Researcher: The target is a resolvase/invertase-type recombinase catalytic domain-containing protein from Erysipelotrichales: MKNSLKVWIHCRVSNEHERYLLNYQKKKLLHLVNHSNLRVIGISSEVSKGTNPHSREISTMKTYAKRKEIDAILVYDPTRILVYDDMFAEFKMYCEMNDVVVISLQEIETSFQSFMLSK

The starting nanobody, numbered sequentially along its chain, is: QVQLVESGGGLVQAGGSLRLSCAASRRIASILVMAWFRQAPGKEREFVAKINILFGDTTYGDSVKGRFTISRDKGKNTVYLQMDSLKPEDTAVYYCAAGRRDVSYGGDKLTIYWGQGTQVTVSS

Co-folded model of the target and the binder:
Amino acid sequence: MKNSLKVWIHCRVSNEHERYLLNYQKKKLLHLVNHSNLRVIGISSEVSKGTNPHSREISTMKTYAKRKEIDAILVYDPTRILVYDDMFAEFKMYCEMNDVVVISLQEIETSFQSFMLSK
Amino acid sequence: QVQLVESGGGLVQAGGSLRLSCAASRRIASILVMAWFRQAPGKEREFVAKINILFGDTTYGDSVKGRFTISRDKGKNTVYLQMDSLKPEDTAVYYCAAGRRDVSYGGDKLTIYWGQGTQVTVSS
């Protein structure tokens, strides 16, 4: 009945010493989502260097975006997707060509708060 | 290319209500913020209200706080402005605006798209 926006949550840390931070990222993102009228379609987590644009998790998110099964991918910060700016930009562009926004907690606050400024 | 279409403007007596609508030409996920601004003759354009499309957070201009309510149609890039307790000072052309995320790195920048405006006139 409700036409809620559909979101994917992705978490990543660079090494096993940081694995406990996967739950921290997930909890922060779920807290935000649970106080909003959003529908969580999936949650992915990985321990990796964040340098493989063809990882299973990246490929899965691209598939959901292409099939129009999600509206947004939420991350703690952009490096949770891919650590190199050019690789992240390609991922973001692929998702946006499929009408899926990739957005971090920081971007949500910054974009909304600063919007009044313009011309 | 984003086209914004406002509707719902008109003439109303002071104390009355109007509801404005603004729809984007199609659903665009990268529109992160939508807002209303207004401009009365001889005055600078004034911020009225904005809403975070994904999360629903809102902010209002001081002159309309408590009287106007911005809301969104979930899952679409359509927003509404419910205007209650209207005053002659609310007379203006009301413009819809949308902030679309730039595809550049970082995502901090928004490209702003404007509608053509709808006239609201409040008679005393």
């Amino acid at each position: 009945m409700k036409n809620s926006l559909k979101v994917w949550i992705h978490c990543r840390v660079s090494n096993e010493h940081e694995r406990y931070l996967l739950n921290y990222q997930k909890k922060k993102l779920l807290h935000l989502v649970n106080h909003s009228n959003l529908r969580v379609i999936g949650i992915s987590s990985e321990v990796s260097k964040g340098t493989n644009p063809h990882s299973r998790e990246i490929s899965t998110m691209k598939t959901y975006a292409k099939r129009k099964e999600i509206d947004a991918i939420l991350v703690y910060d952009p490096t949770r997707i891919l650590v190199y700016d050019d690789m992240f930009a390609e991922f973001k562009m692929y998702c946006e060509m499929n009408d899926v926004v990739v957005i971090s907690l920081q971007e949500i606050e910054t974009s909304f708060q600063s919007f009044m400024l313009s011309k | 290319q984003v086209q914004l279409v406002e509707s719902g403007g008109g003439l109303v007596q002071a104390g009355g209500s109007l509801r404005l609508s603004c729809a984007a030409s199609r659903r665009i996920a990268s529109i992160l913020v939508m807002a209303w601004f207004r401009q009365a003759p001889g005055k600078e354009r004034e911020f009225v209200a904005k809403i975070n499309i994904l999360f629903g957070d809102t902010t209002y201009g001081d002159s309309v706080k408590g009287r106007f309510t911005i809301s969104r149609d979930k899952g679409k890039n359509t927003v509404y402005l419910q205007m209650d307790s209207l005053k002659p000072e609310d007379t203006a052309v009301y413009y819809c605006a949308a902030g679309r995320r730039d595809v550049s790195y970082g995502g901090d920048k928004l490209t702003i798209y404007w509608g053509q405006g709808t006239q609201v006139t409040v008679s005393s």

Modeller: Every structure and binding effect here is a prediction; nothing is measured.

Researcher: Can I order L to D at position 32 in CDR1, with R to V at 101 in CDR3, without losing binding?

Modeller: The parent sequence has no reliable pose, so neither residue has known partners. Binding likely drops. The candidate also lacks a convincing pose, leaving the cause unclear.

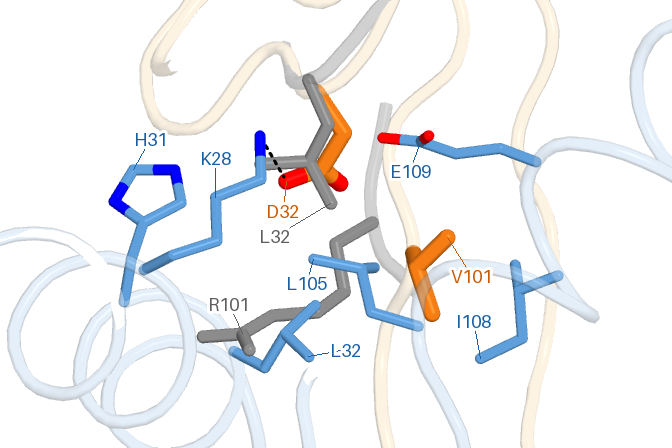
Binder L32D and R101V near target L32, L105 and I108, with old side chains gray, new ones orange and target residues blue. Here and below, any dashes link polar atoms that lie close in one sampled model; the text counts only contacts that most of the models share.

Researcher: What do N to Y at 52 in CDR2 and Y to H at 105 in CDR3 do to the complex?

Modeller: Neither starts with dependable contacts. Together they are predicted to weaken it, and the placement stays uncertain.

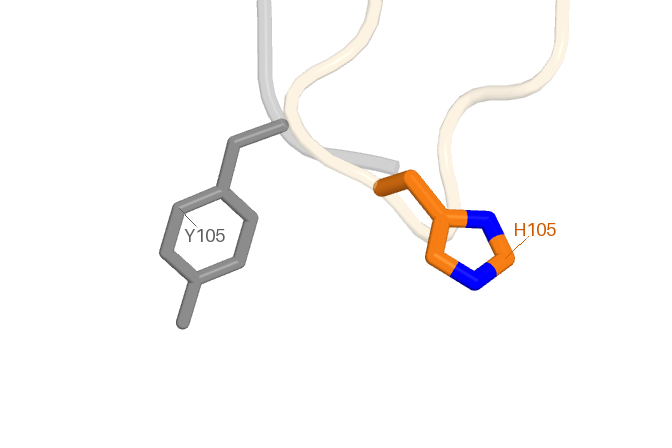
Y105H, with no target residue close enough to draw.

Researcher: I'm thinking about Y to F at 105 with D to Q at 108, both in CDR3. Worth it?

Modeller: Their original partners are unknown too. Probably not; binding is predicted to fall, with no trustworthy interface to explain why.

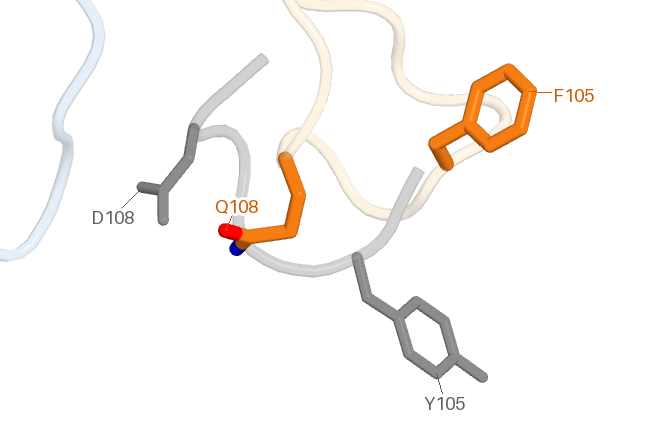
Y105F and D108Q, with no target residue within drawing range.

Researcher: Does S to Y at 30, in CDR1, bind more tightly than the parent sequence?

Modeller: The serine has no established contact. The prediction is less tightly, and the aromatic ring brings no settled pose.

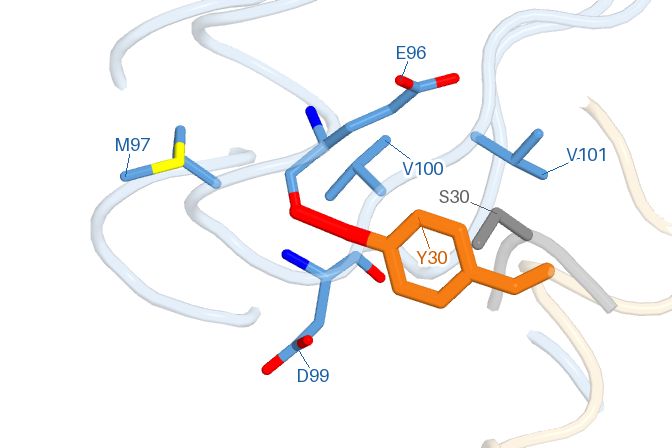
S30Y near target E96, M97 and V101.

Researcher: Would G to L at 99 and Y to R at 105, both in CDR3, weaken or strengthen the grip?

Modeller: Neither can be placed against the target beforehand. They are predicted to strengthen it greatly, and this becomes the parent sequence. A credible pose appears: binder L99 rests against target S111 and F115, while R105 forms a salt bridge with target E90. Added nonpolar surface and charge pairing could both contribute.

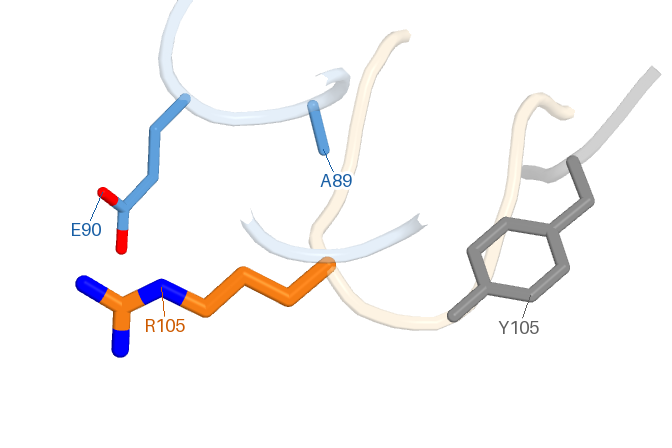
Y105R beside target A89 and E90.

Researcher: Is L to R at 54 in CDR2, with R to F at 101, better or worse?

Modeller: Binder L54 lies against target L5, L38 and A72. R101 pairs with target E96 and E107 and hydrogen-bonds to the V102 backbone, though near positive K92. Predicted binding is much worse, and the pose is lost. Putting charge into a greasy patch and removing it from an acidic one are both plausible causes.

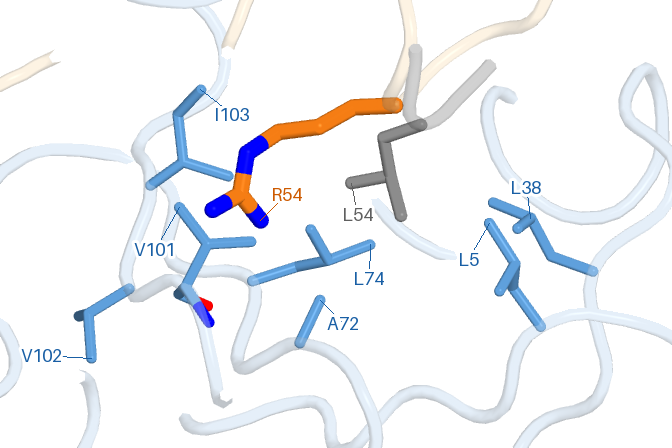
L54R among target L5, L38 and A72.

Researcher: Can I safely order D to R at 102, in CDR3?

Modeller: The aspartate makes no consistent contact. Yes, binding should improve, so the edit is kept. The arginine only grazes target E96, and binder R27 loses touch with target D99. Removing a negative charge near E96 may be the benefit.

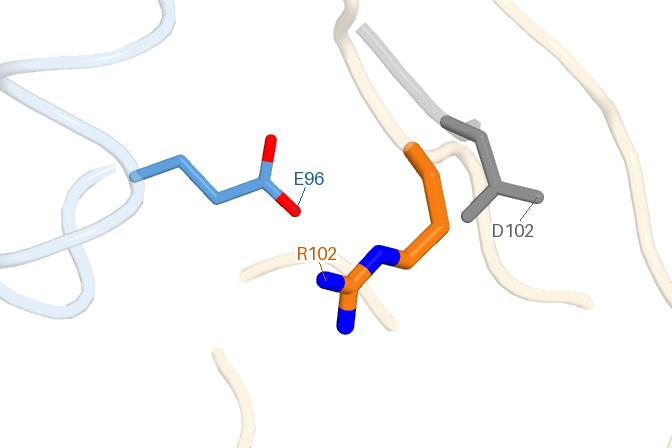
D102R near target E96.

Researcher: What does F to L at 55, in CDR2, do to the complex?

Modeller: The phenylalanine touches target L32, S36, L38, L74 and I108, with a backbone hydrogen bond to S36. The edit is predicted to strengthen it and carries forward. Leucine retains only the packing against L32, S36 and I108. Binder D57 replaces T59 against target F112, and L54 leaves target L5. Perhaps the smaller side chain lets the loop sit more comfortably.

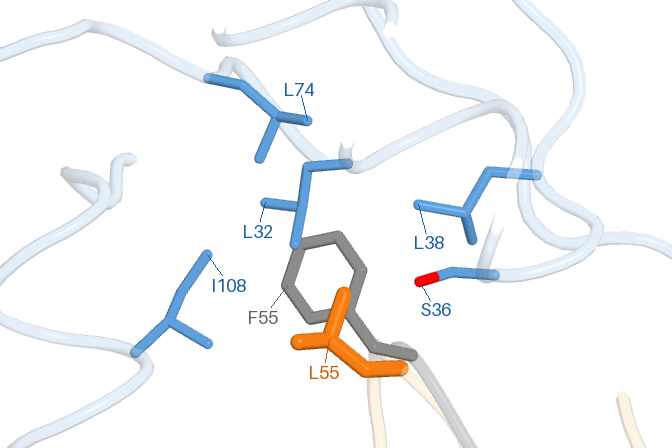
F55L among target L32, S36, L38, L74 and I108.

Researcher: How about R back to Y at 105, alone? Worth it?

Modeller: By now the arginine only brushes target A89 and E90. Probably not; predicted binding falls sharply and the pose becomes unreliable. Such light contacts don't explain this, though attraction to the acidic surroundings might. It does show that R105 matters in its own right.

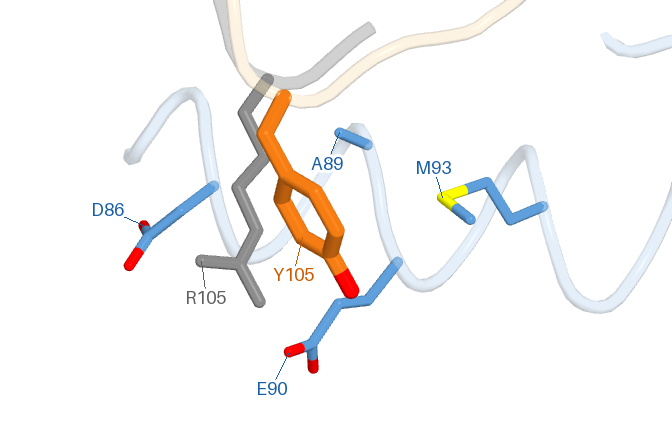
R105Y near target D86, A89, E90 and M93.

Researcher: Does R to M at 101 bind more tightly?

Modeller: The arginine still bridges to target E96 and E107 and bonds to the V102 backbone. The model says far less tightly, with no dependable pose. Methionine is long and flexible, but can form neither salt bridges nor that hydrogen bond, which probably accounts for the loss.

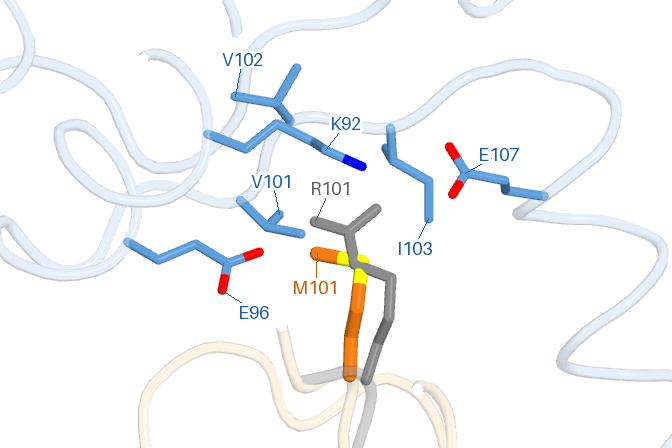
R101M near target E96, V102 and E107.

Researcher: Would R to Q at 101, with S to R at 104 in CDR3, weaken or strengthen the grip?

Modeller: R101 has those same partners, and S104 just skims target A89. The pair is predicted to weaken it severely, again losing the pose. Glutamine can donate hydrogen bonds but is neutral, suggesting that 101 needs charge, although R104 could share the blame.

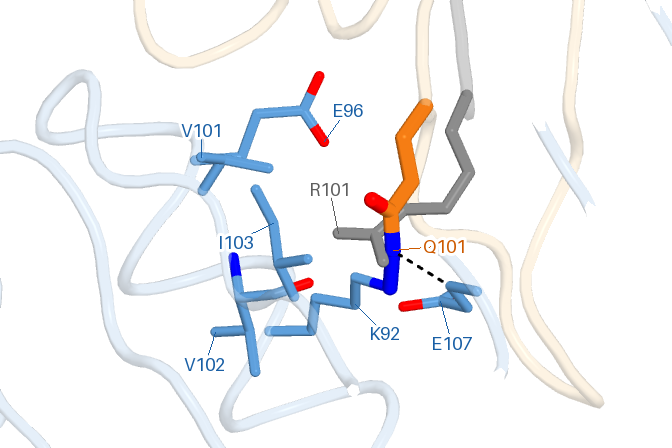
R101Q near target K92, E96, V102 and E107.

Researcher: I'm considering L to Y at 54 with R to K at 101. Better or worse?

Modeller: Binder L54 now touches just target L38, while R101 holds its glutamates and backbone bond. Predicted binding is better, making this the parent sequence. Y54 reaches target L32, L38, I103 and I108, with a backbone hydrogen bond to S36. K101 keeps E107 and V102, gives up E96 and is no longer close to K92. Binder R27 and A29 shift from around target D99 toward L5. The ring probably fills the hydrophobic patch while lysine preserves the charge, but their contributions can't be separated.

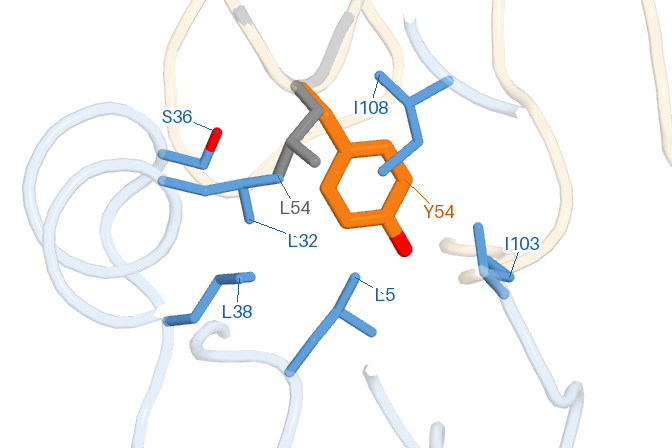
L54Y among target L32, S36, L38, I103 and I108.

Researcher: Can I order L to G at 32 without losing binding?

Modeller: This CDR1 leucine sits against target I103. No, binding likely drops steeply. Glycine hardly reaches target I108, and the binder shifts: its A29 leaves target L5 and D71, and its Y54 leaves L38. The leucine seems to brace the neighbouring contacts, and glycine may also loosen the loop.

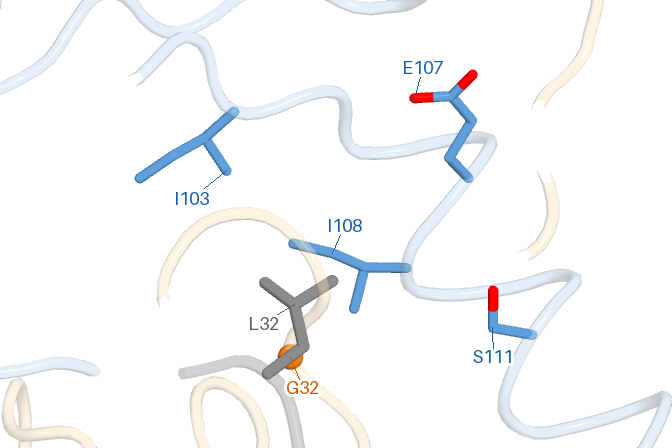
L32G near target I103 and I108.

Researcher: What does R to Y at 102 do to the complex?

Modeller: The arginine has only glancing contact with target E96. Nothing notable is predicted, and the parent sequence stays. Tyrosine is equally peripheral, suggesting that the earlier gain came from removing aspartate more than from adding positive charge.

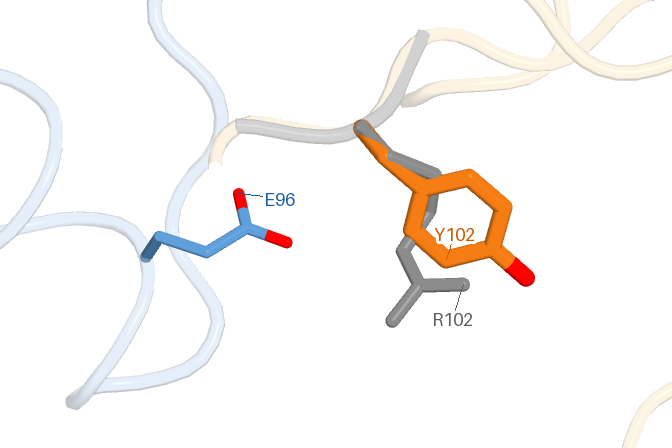
R102Y beside target E96.

Researcher: I'm thinking about Y to L at 54 with L to F at 55. Worth it?

Modeller: Y54 covers target L32, L38, I103 and I108, and L55 meets L32, L105 and I108. They make backbone hydrogen bonds to S36 and H35, respectively. Probably not; a large fall in binding is predicted. L54 moves to target L5, L38 and A72, while F55 takes L32, V33, L38, L74 and I108. Both hydrogen bonds disappear, as does binder N52's bond to the target I108 backbone. The patch apparently suits the ring at 54 with the smaller residue at 55.

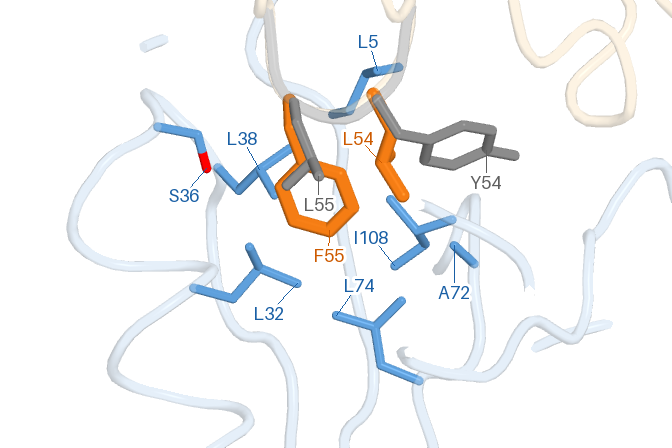
Y54L and L55F among target L5, L32, L38, L74 and I108.

Researcher: Does V to D at 33 in CDR1, with D to G at 108, bind more tightly?

Modeller: Binder V33 nestles against target F112 and F115. D108 forms a salt bridge with target K92, though close to negative E107. The prediction is far less tightly. D33 hydrogen-bonds to target S111 and the F112 backbone but loses F115, as does binder A35, and G108 scarcely reaches K92. Placing a charge against aromatic rings and deleting the salt bridge could each be costly.

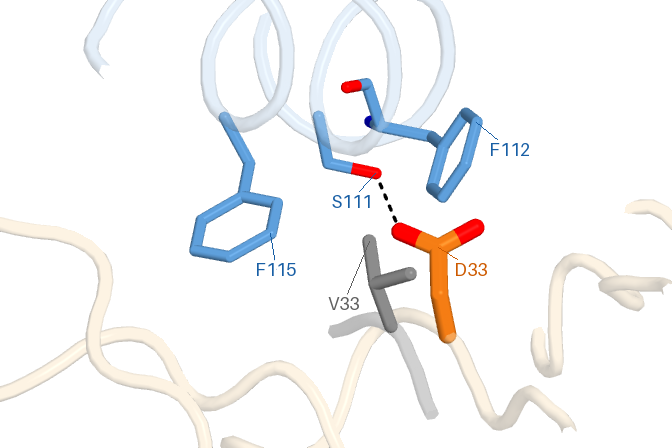
V33D beside target S111, F112 and F115.

Researcher: Which design comes out best, and what does this target want?

Modeller: The best carries Y54, L55, L99, K101, R102 and R105, and is predicted to bind far better than the start: QVQLVESGGGLVQAGGSLRLSCAASRRIASILVMAWFRQAPGKEREFVAKINIYLGDTTYGDSVKGRFTISRDKGKNTVYLQMDSLKPEDTAVYYCAALRKRVSRGGDKLTIYWGQGTQVTVSS

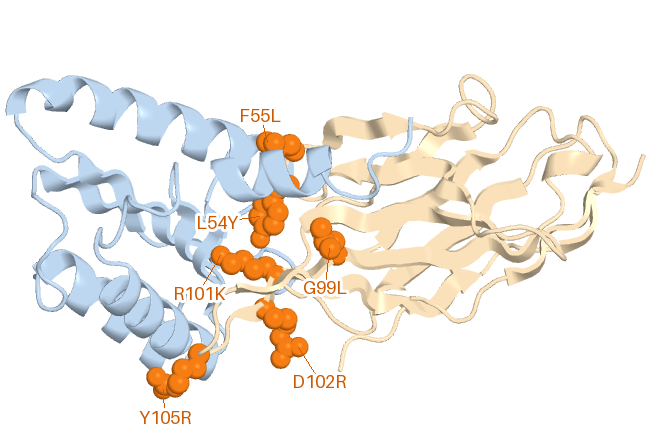
The final complex, with the target pale blue, the binder pale orange and changed side chains as orange spheres.

Modeller: The predictions favor nonpolar cover for two patches. Binder Y54, L55 and L32 share the one around target L32, L38, I103 and I108. Binder V33, A35, F37, L99 and I112 meet target F115, with V33 also against F112.

They also favor a positive side chain at binder 101, facing target E107 and the V102 backbone, and arginine at 105 near target E90. Binder D108 pairs with target K92, though its value is never isolated. Position 102 accepts arginine or tyrosine.

Avoid neutral residues at 101, tyrosine at 105, aspartate at 102, glycine at 32 and phenylalanine at 55. Charges at 33 or 54 also look unfavorable, although that evidence comes only from paired edits.